Mutations in a minibinder against an Archease domain-containing protein

The starting design is a helical minibinder of 87 residues, modelled against an Archease domain-containing protein from Nitrososphaeria. Its second and third helices rest on a surface formed mostly by the target's strands. All structures and binding effects described here are computed, not measured.

Target sequence: MFLDSVEYLDHMTDAYLRIRGQTMNEAFEYSAMGLVNIMYDIENIEKKQQIPIFAEGDELENLLFDWLDKILLMMLIDKVIFSKFKIEITFDESSNRYLLTGYGEGELVDISKHELKVEIKGITYHEMKILNYKDTNETIIEYIVDL

Starting design: MDARELMEAIYDRIEEQDDSLRKAALAVLEVMIDVYENADELGPESARIQMRSFPEILHLLKRVYGDKDAELAELLDEAIAAVEEEQ

A model of the two together, with the target as the first chain:
Amino acid sequence: MFLDSVEYLDHMTDAYLRIRGQTMNEAFEYSAMGLVNIMYDIENIEKKQQIPIFAEGDELENLLFDWLDKILLMMLIDKVIFSKFKIEITFDESSNRYLLTGYGEGELVDISKHELKVEIKGITYHEMKILNYKDTNETIIEYIVDL
Amino acid sequence: MDARELMEAIYDRIEEQDDSLRKAALAVLEVMIDVYENADELGPESARIQMRSFPEILHLLKRVYGDKDAELAELLDEAIAAVEEEQ
């Protein structure tokens, strides 16, 4: 369950997330769901439309930043919010970059339905970690957002 | 061909590929095609938001597949042009 896989750690004026996924793909999906759930109650978001998303980076942390930053900007600028993501991460040998391709499922913000909990100011690289444990088939993501 | 028909042709050629991105590329193309098929029901604002990323995604596909299949690269160039003209 998503809620069992995301922890919100105590950090003064910021939000600190720790995500556990059984795969890199699942960890990235949950990291974005955790982000959305800071701003809106994710359980109140219907899957009315699918929005294609891509991200890239020369390292996994840069990929994660690009991924989370794009989701944040879609929420802040396009006013679209998501309750689920389906993505695939690959390493492209020809460009020597990680690629993330997929889509989010959600809807446009409706102020009569979706109450803003707190506004996120930005994603940071501070304390950003991606740890893969092959023995347990587990990926851990930790990141901090400015509130 | 219009953007939707080009994307269907691109889908068919990517279906013949054997790389790790293939499955995700096909899934995203299906979403993109569905947006075109349902544009009237979505309304112009929703359709515009969903289509905003289409050129970036097509450029990504060209970067991955463009050197592998010259005809696919040409289809991708045509699709990029068609999508950008609509925006």
């Amino acid at each position: 369950m998503f809620l069992d896989s995301v922890e919100y750690l105590d950090h003064m004026t910021d939000a600190y997330l720790r995500i556990r996924g059984q795969t890199m793909n699942e960890a990235f999906e949950y990291s974005a769901m955790g982000l959305v759930n800071i701003m809106y109650d994710i359980e109140n978001i219907e899957k009315k439309q699918q929005i294609p998303i891509f991200a890239e980076g020369d390292e996994l942390e840069n990929l994660l930043f690009d991924w989370l930053d794009k989701i944040l900007l879609m929420m802040l600028i396009d006013k679209v919010i998501f309750s689920k993501f389906k993505i695939e991460i690959t390493f492209d040998e020809s460009s020597n970059r990680y690629l993330l391709t997929g889509y989010g499922e959600g809807e446009l913000v409706d102020i009569s339905k979706h109450e803003l909990k707190v506004e996120i100011k930005g994603i940071t690289y501070h304390e950003m970690k991606i740890l893969n444990y092959k023995d347990t088939n587990e990926t851990i993501i930790e990141y901090i957002v400015d509130l | 061909m219009d953007a939707r028909e080009l994307m269907e042709a691109i889908y068919d050629r990517i279906e013949e590929q054997d790389d790790s991105l293939r499955k995700a590329a096909l899934a995203v193309l299906e979403v993109m095609i569905d947006v075109y098929e349902n544009a009237d029901e979505l309304g112009p604002e929703s359709a515009r938001i969903q289509m905003r990323s289409f050129p970036e995604i097509l450029h990504l596909l060209k970067r991955v597949y463009g050197d592998k299949d010259a005809e696919l690269a040409e289809l991708l160039d045509e699709a990029i042009a068609a999508v950008e003209e609509e925006q």

Binder Val31, Phe54 and Ile57 surround target Pro52, while binder Arg52 and Arg63 form salt bridges with target Asp78 and Glu56, respectively. Each candidate is compared with the baseline, the best design so far, and mutations always refer to the binder.

S20V alters a loop serine that grazes target Glu88 and Thr90. The candidate scores below the baseline. Valine only brushes Thr90, so it may give up a hydroxyl for little packing in this setting.

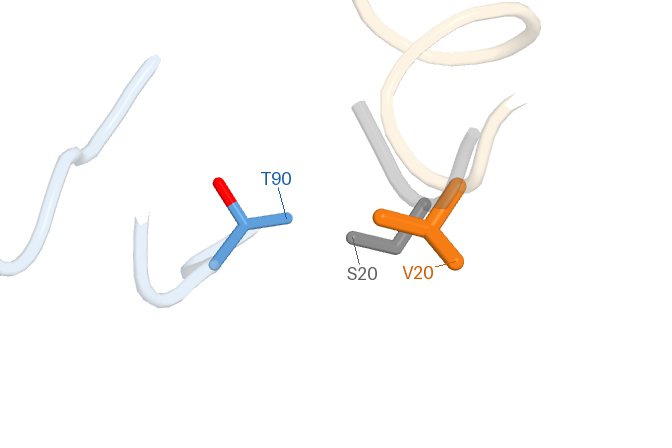
S20V near target Thr90, with the old side chain in gray, the new one in orange and the target in blue. Each close-up shows one of several predicted models, with close polar atoms joined by dashes; the discussion ignores those that don't recur across predictions.

V31A shortens a second-helix valine that packs against target Gln50, Pro52 and Tyr103. The predicted effect is strongly negative. No reliable pose emerges, suggesting that a lone methyl group cannot fill this nonpolar site.

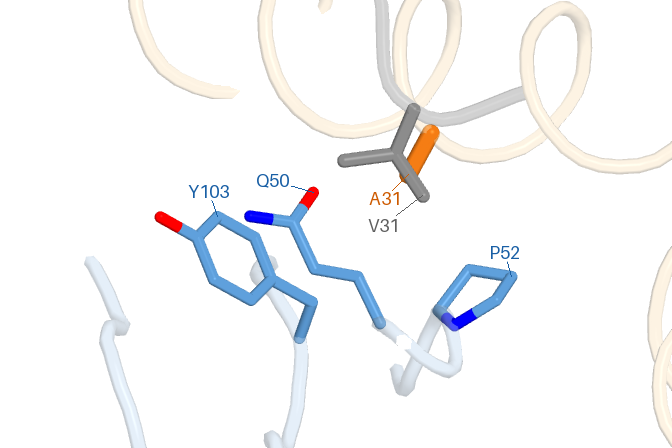
V31A with target Gln50, Pro52 and Tyr103.

I49N replaces a third-helix isoleucine resting on target Asp78, and gives a poorer predicted binder. Asparagine hardly reaches Asp78, and binder Ser53 loses its hydrogen bond to the backbone of target Pro52. The smaller, polar side chain probably supports this helix less well.

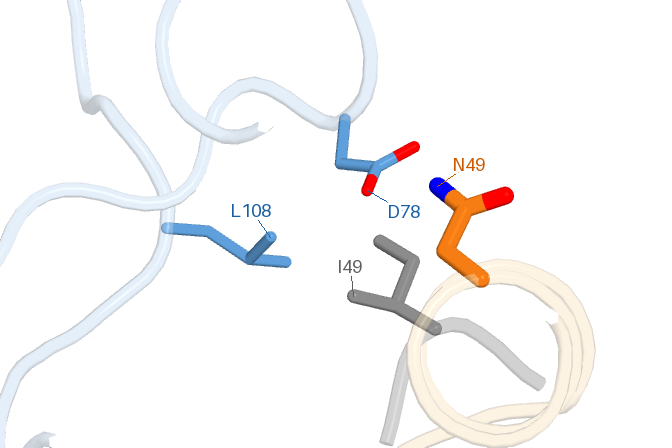
I49N with target Asp78 and Leu108.

M32A/S53L/E56D changes a methionine that skims target Pro52, the serine bonded to that proline's backbone, and a glutamate lying against target Phe54. The combination is predicted to destabilize the complex. Its pose is uncertain; leucine cannot make the serine's hydrogen bond, but no single mutation can be blamed.

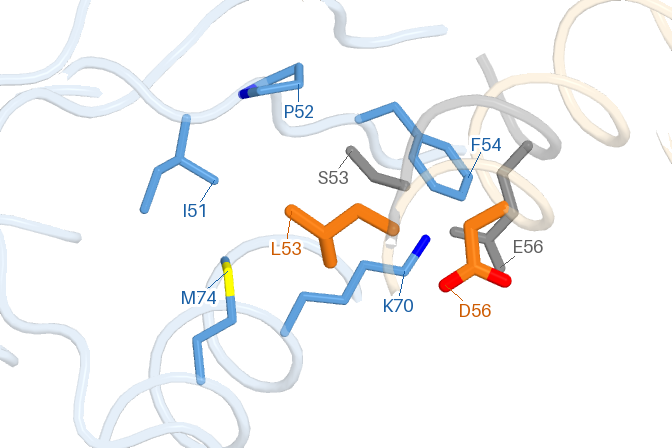
S53L and E56D with target Ile51, Pro52, Phe54, Lys70 and Met74.

I49Y puts an aromatic ring in place of the isoleucine on target Asp78. The predicted effect is negative. Tyrosine hydrogen-bonds to the Asp78 backbone and packs against target Asp78, Val80 and Leu108, but binder Ser46 loses its hydrogen bond to target Gln49. The added bulk may disturb the neighboring fit.

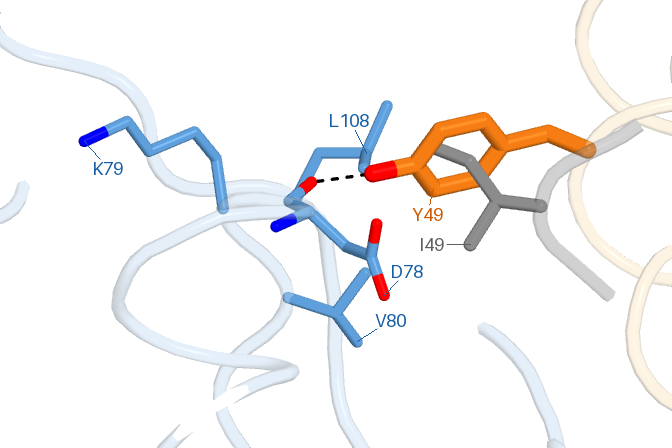
I49Y with target Asp78, Lys79, Val80 and Leu108.

Q50E adds a charge to a third-helix residue that hydrogen-bonds to target Gln49 and packs against it and Ile51. The candidate scores about level with the baseline and is not retained. Glutamate, similar in shape, keeps these contacts, while gains and losses elsewhere appear to cancel.

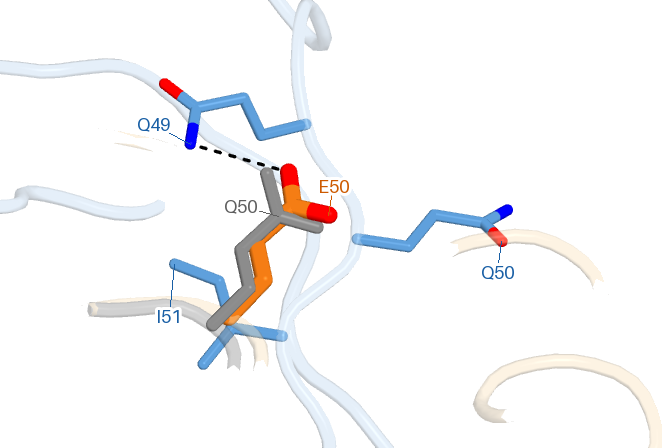
Q50E with target Gln49, Gln50 and Ile51.

R63Y removes a third-helix arginine that pairs with target Glu56 but also lies near the like charge of target Arg97. It is a poorer predicted binder. No dependable pose is found, and the salt bridge may be worth more than relief from that repulsion.

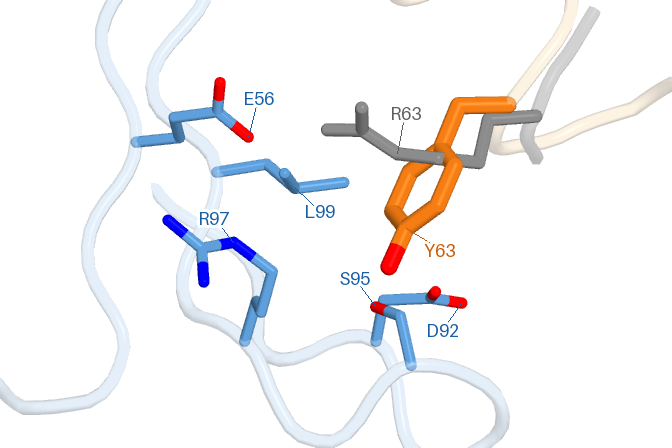
R63Y with target Glu56, Asp92, Ser95, Arg97 and Leu99.

V31Q substitutes a longer, polar side chain for the valine among target Gln50, Pro52 and Tyr103. This is predicted to destabilize the complex. Glutamine packs only against Pro52, the binder shifts, and binder Phe54 leaves that proline. As with alanine, the site seems to need valine's compact, branched shape.

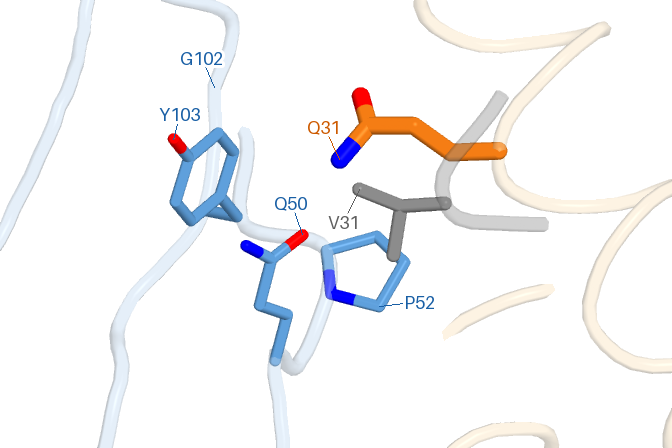
V31Q with target Gln50, Pro52, Gly102 and Tyr103.

V64I enlarges a third-helix valine in light contact with target Asp92 and Leu99. It scores below the baseline. Isoleucine merely grazes Leu99, and these marginal contacts do not explain the decline.

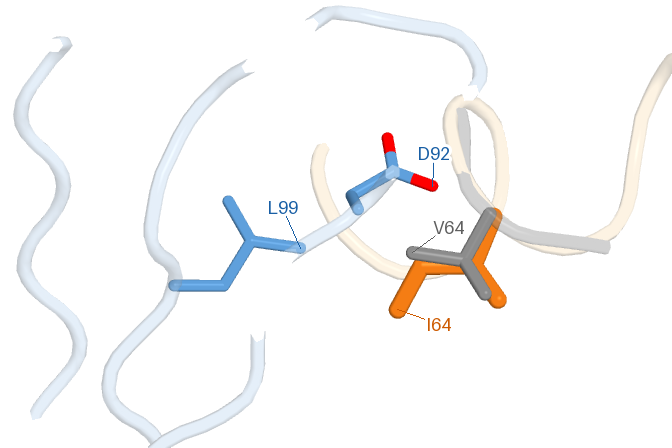
V64I with target Asp92 and Leu99.

Q50N shortens the binder glutamine that contacts target Gln49 and Ile51. The result is a better predicted binder and becomes the baseline. Asparagine keeps the hydrogen bond to Gln49 and the packing on Ile51, though it no longer packs on Gln49. The shorter amide may make the same bond with less flexibility to lose.

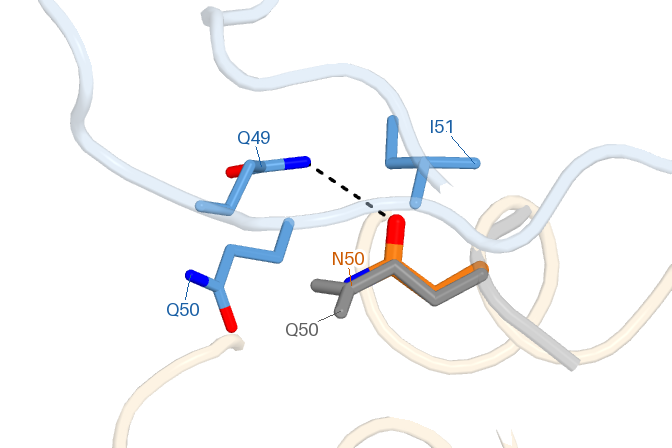
Q50N with target Gln49, Gln50 and Ile51.

L21H replaces a second-helix leucine that, in this baseline, only brushes target Thr90 and Thr101. The predicted effect is negative. Histidine packs against and hydrogen-bonds to Thr90, but binder Val28 leaves target Thr101 and binder Asn50 loses its bond to target Gln49. Those losses may outweigh the gain.

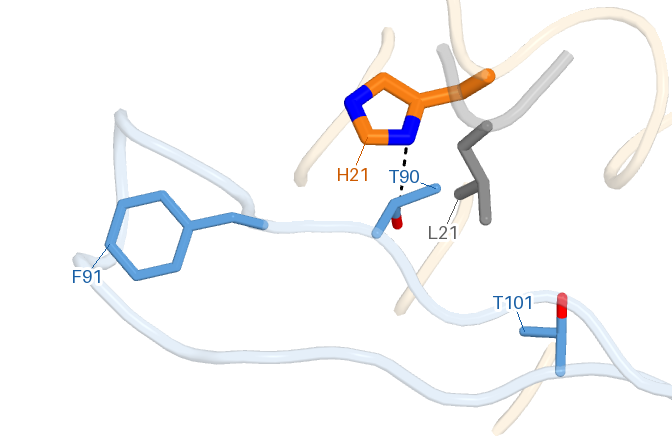
L21H with target Thr90, Phe91 and Thr101.

L75I changes a fourth-helix leucine with no persistent target contact. The candidate scores above the baseline and replaces it. Isoleucine also stays clear of the target, so the contacts offer no explanation; an effect on the binder's own packing is possible.

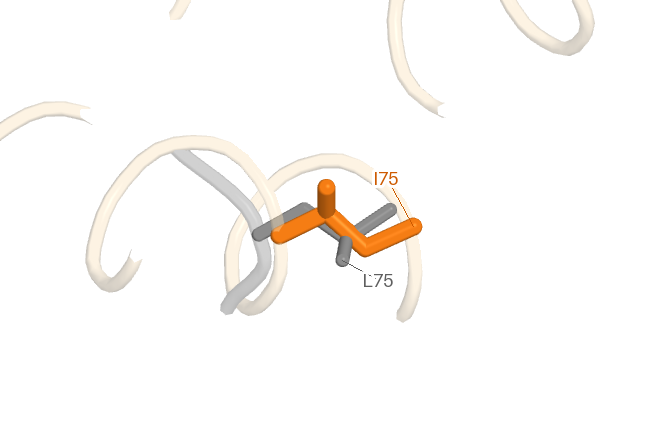
L75I, with no target residue close enough to be drawn.

L21H is now applied to this baseline, where the leucine packs against target Thr101. It yields a poorer predicted binder. Histidine again bonds to target Thr90, while binder Val28 loses target Thr101 and Gly102. Here too, the bond seems to cost packing further along the helix.

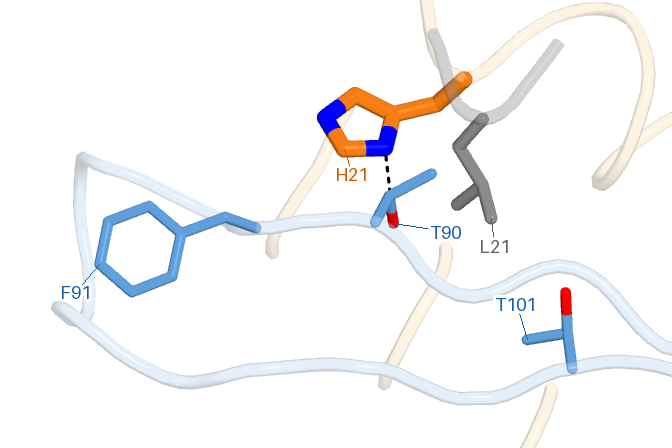
L21H on the Ile75 baseline, with target Thr90, Phe91 and Thr101.

A24G removes a second-helix methyl group that sits against target Glu88 and Thr101. The mutation is predicted to stabilize the complex and is carried forward. Glycine has little contact with either, but binder Ser20 gains a hydrogen bond to target Thr90 and binder Lys23 a salt bridge with Glu88. Although glycine usually weakens helices, here it may let its neighbors approach the target.

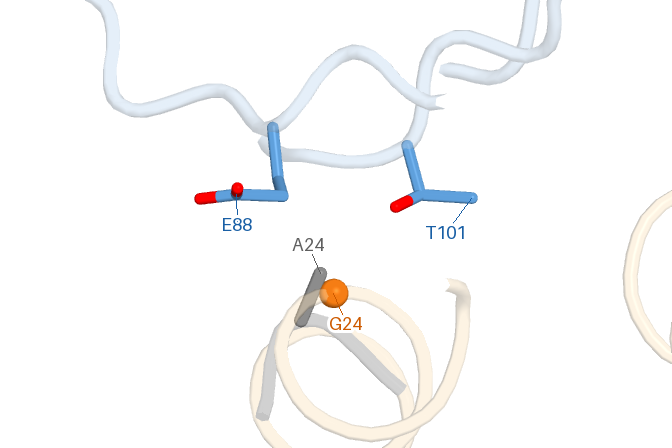
A24G with target Glu88 and Thr101.

S20Y/L21I/R63M replaces the serine now bonded to target Thr90, the leucine packed on target Thr90 and Leu99, and the arginine paired with target Glu56. The candidate scores far below the baseline. Isoleucine preserves the leucine's contacts, but tyrosine only skims Thr90, and methionine lies against target Arg97 with no salt bridge. Binder Asn50 and Ser53 also lose their hydrogen bonds. The lost polar contacts are a plausible cause, though the mutations cannot be separated.

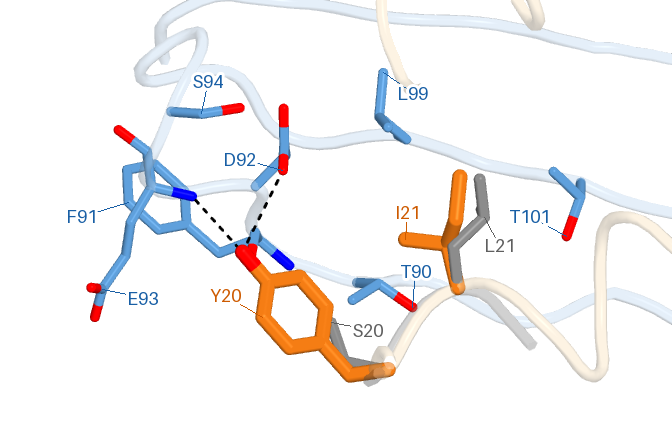
L21I and S20Y with target Thr90, Phe91, Asp92, Leu99 and Thr101.

L60F enlarges a third-helix leucine resting on target Phe54 and Leu99. It is a much poorer predicted binder. The ring keeps both contacts and adds target Thr101, yet binder Ser53 loses its bond to the target backbone. With these neighbors, the ring may displace the helix.

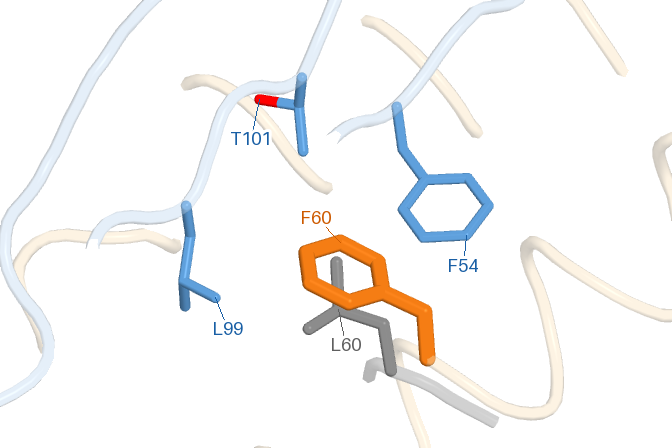
L60F with target Phe54, Leu99 and Thr101.

S20V/L21H/L60F changes the serine bonded to target Thr90, the leucine on target Thr90 and Leu99, and the leucine on target Phe54 and Leu99. The predicted effect is positive, making this the baseline. Val20 packs against Thr90, His21 bonds to Thr90 and packs on it and target Asp92, and Phe60 covers target Phe54, Leu99 and Thr101. Binder Val28 moves from target Thr101 and Gly102 to Pro52, joined by binder Met32, and binder Ser53 keeps its bond. Each mutation scored below its baseline alone, so they probably depend on one another or on earlier changes. Perhaps the ring fills space at Thr101 that Val28 vacates.

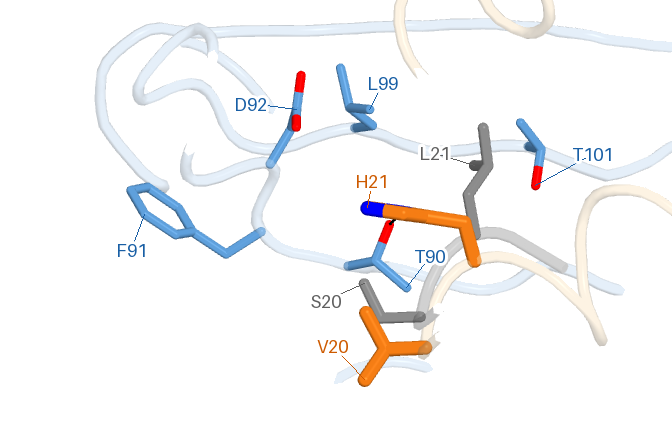
L21H and S20V with target Thr90, Phe91, Asp92, Leu99 and Thr101.

P55A replaces a third-helix proline that makes no lasting target contact. Predicted binding is essentially unchanged, and the baseline stands. Alanine also stays off the target. Binder Val28 returns from target Pro52 to Thr101 and Gly102, among other rearrangements that apparently balance out.

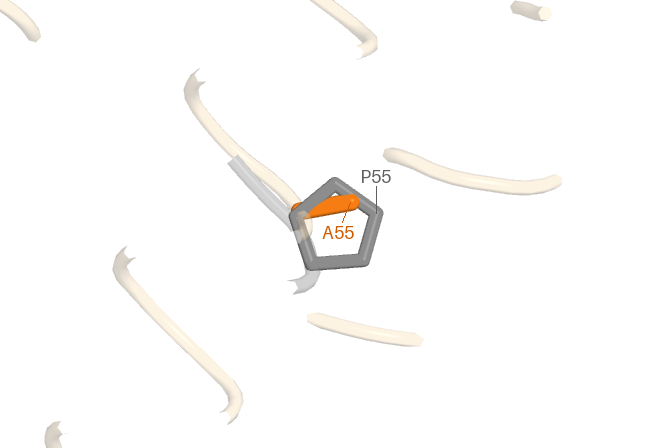
P55A, with no target residue close enough to be drawn.

A70P alters a fourth-helix alanine outside the interface. The predicted effect is neutral, and the mutation is not kept. Proline makes no steady contact either, and binder His21 loses its packing on target Thr90 without evident cost.

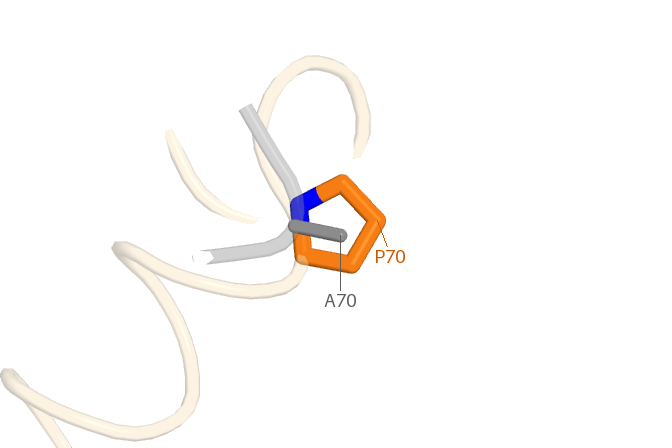
A70P, with no target residue close enough to be drawn.

The best design overall carries S20V/L21H/A24G/Q50N/L60F/L75I. It is a far better predicted binder than the starting design, with a confidently modelled interface.

Final design: MDARELMEAIYDRIEEQDDVHRKGALAVLEVMIDVYENADELGPESARINMRSFPEILHFLKRVYGDKDAELAEILDEAIAAVEEEQ

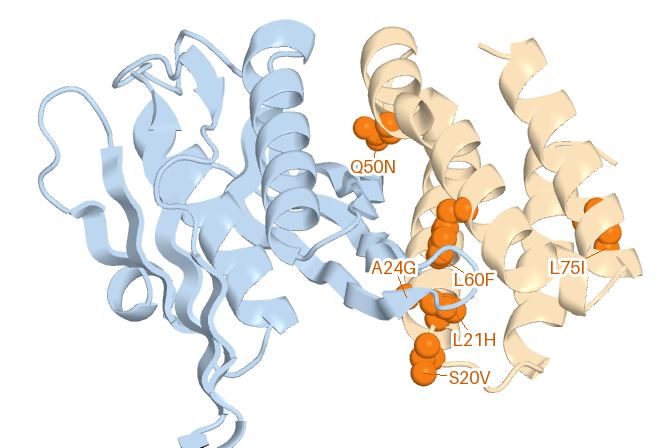
The final complex, with the target in pale blue, the binder in pale orange and side chains that differ from the start as orange spheres.

For this target, the predictions favor nonpolar packing around target Pro52, supplied by binder Val28, Val31, Met32, Phe54 and Ile57, with a compact, branched side chain at position 31. Beside that cluster they favor isoleucine at binder position 49, a short amide at 50 for target Gln49, and retention of Ser53, whose bond to the target backbone disappears in several poorer candidates. Charged binder residues complete the modelled interface: Lys23 pairs with target Glu88, Arg52 with target Asp78, Glu56 with target Lys70, and Arg63 with target Glu56.

Near target Thr90 and Thr101, the predictions favor glycine at binder position 24, and Val20, His21 and Phe60 as a set rather than singly. They also favor Ile75, away from the interface. They disfavor a smaller or polar residue at binder position 31, asparagine or tyrosine at 49, isoleucine at 64, and loss of the arginine at 63. Added contacts at one position tend not to help when they cost hydrogen bonds elsewhere.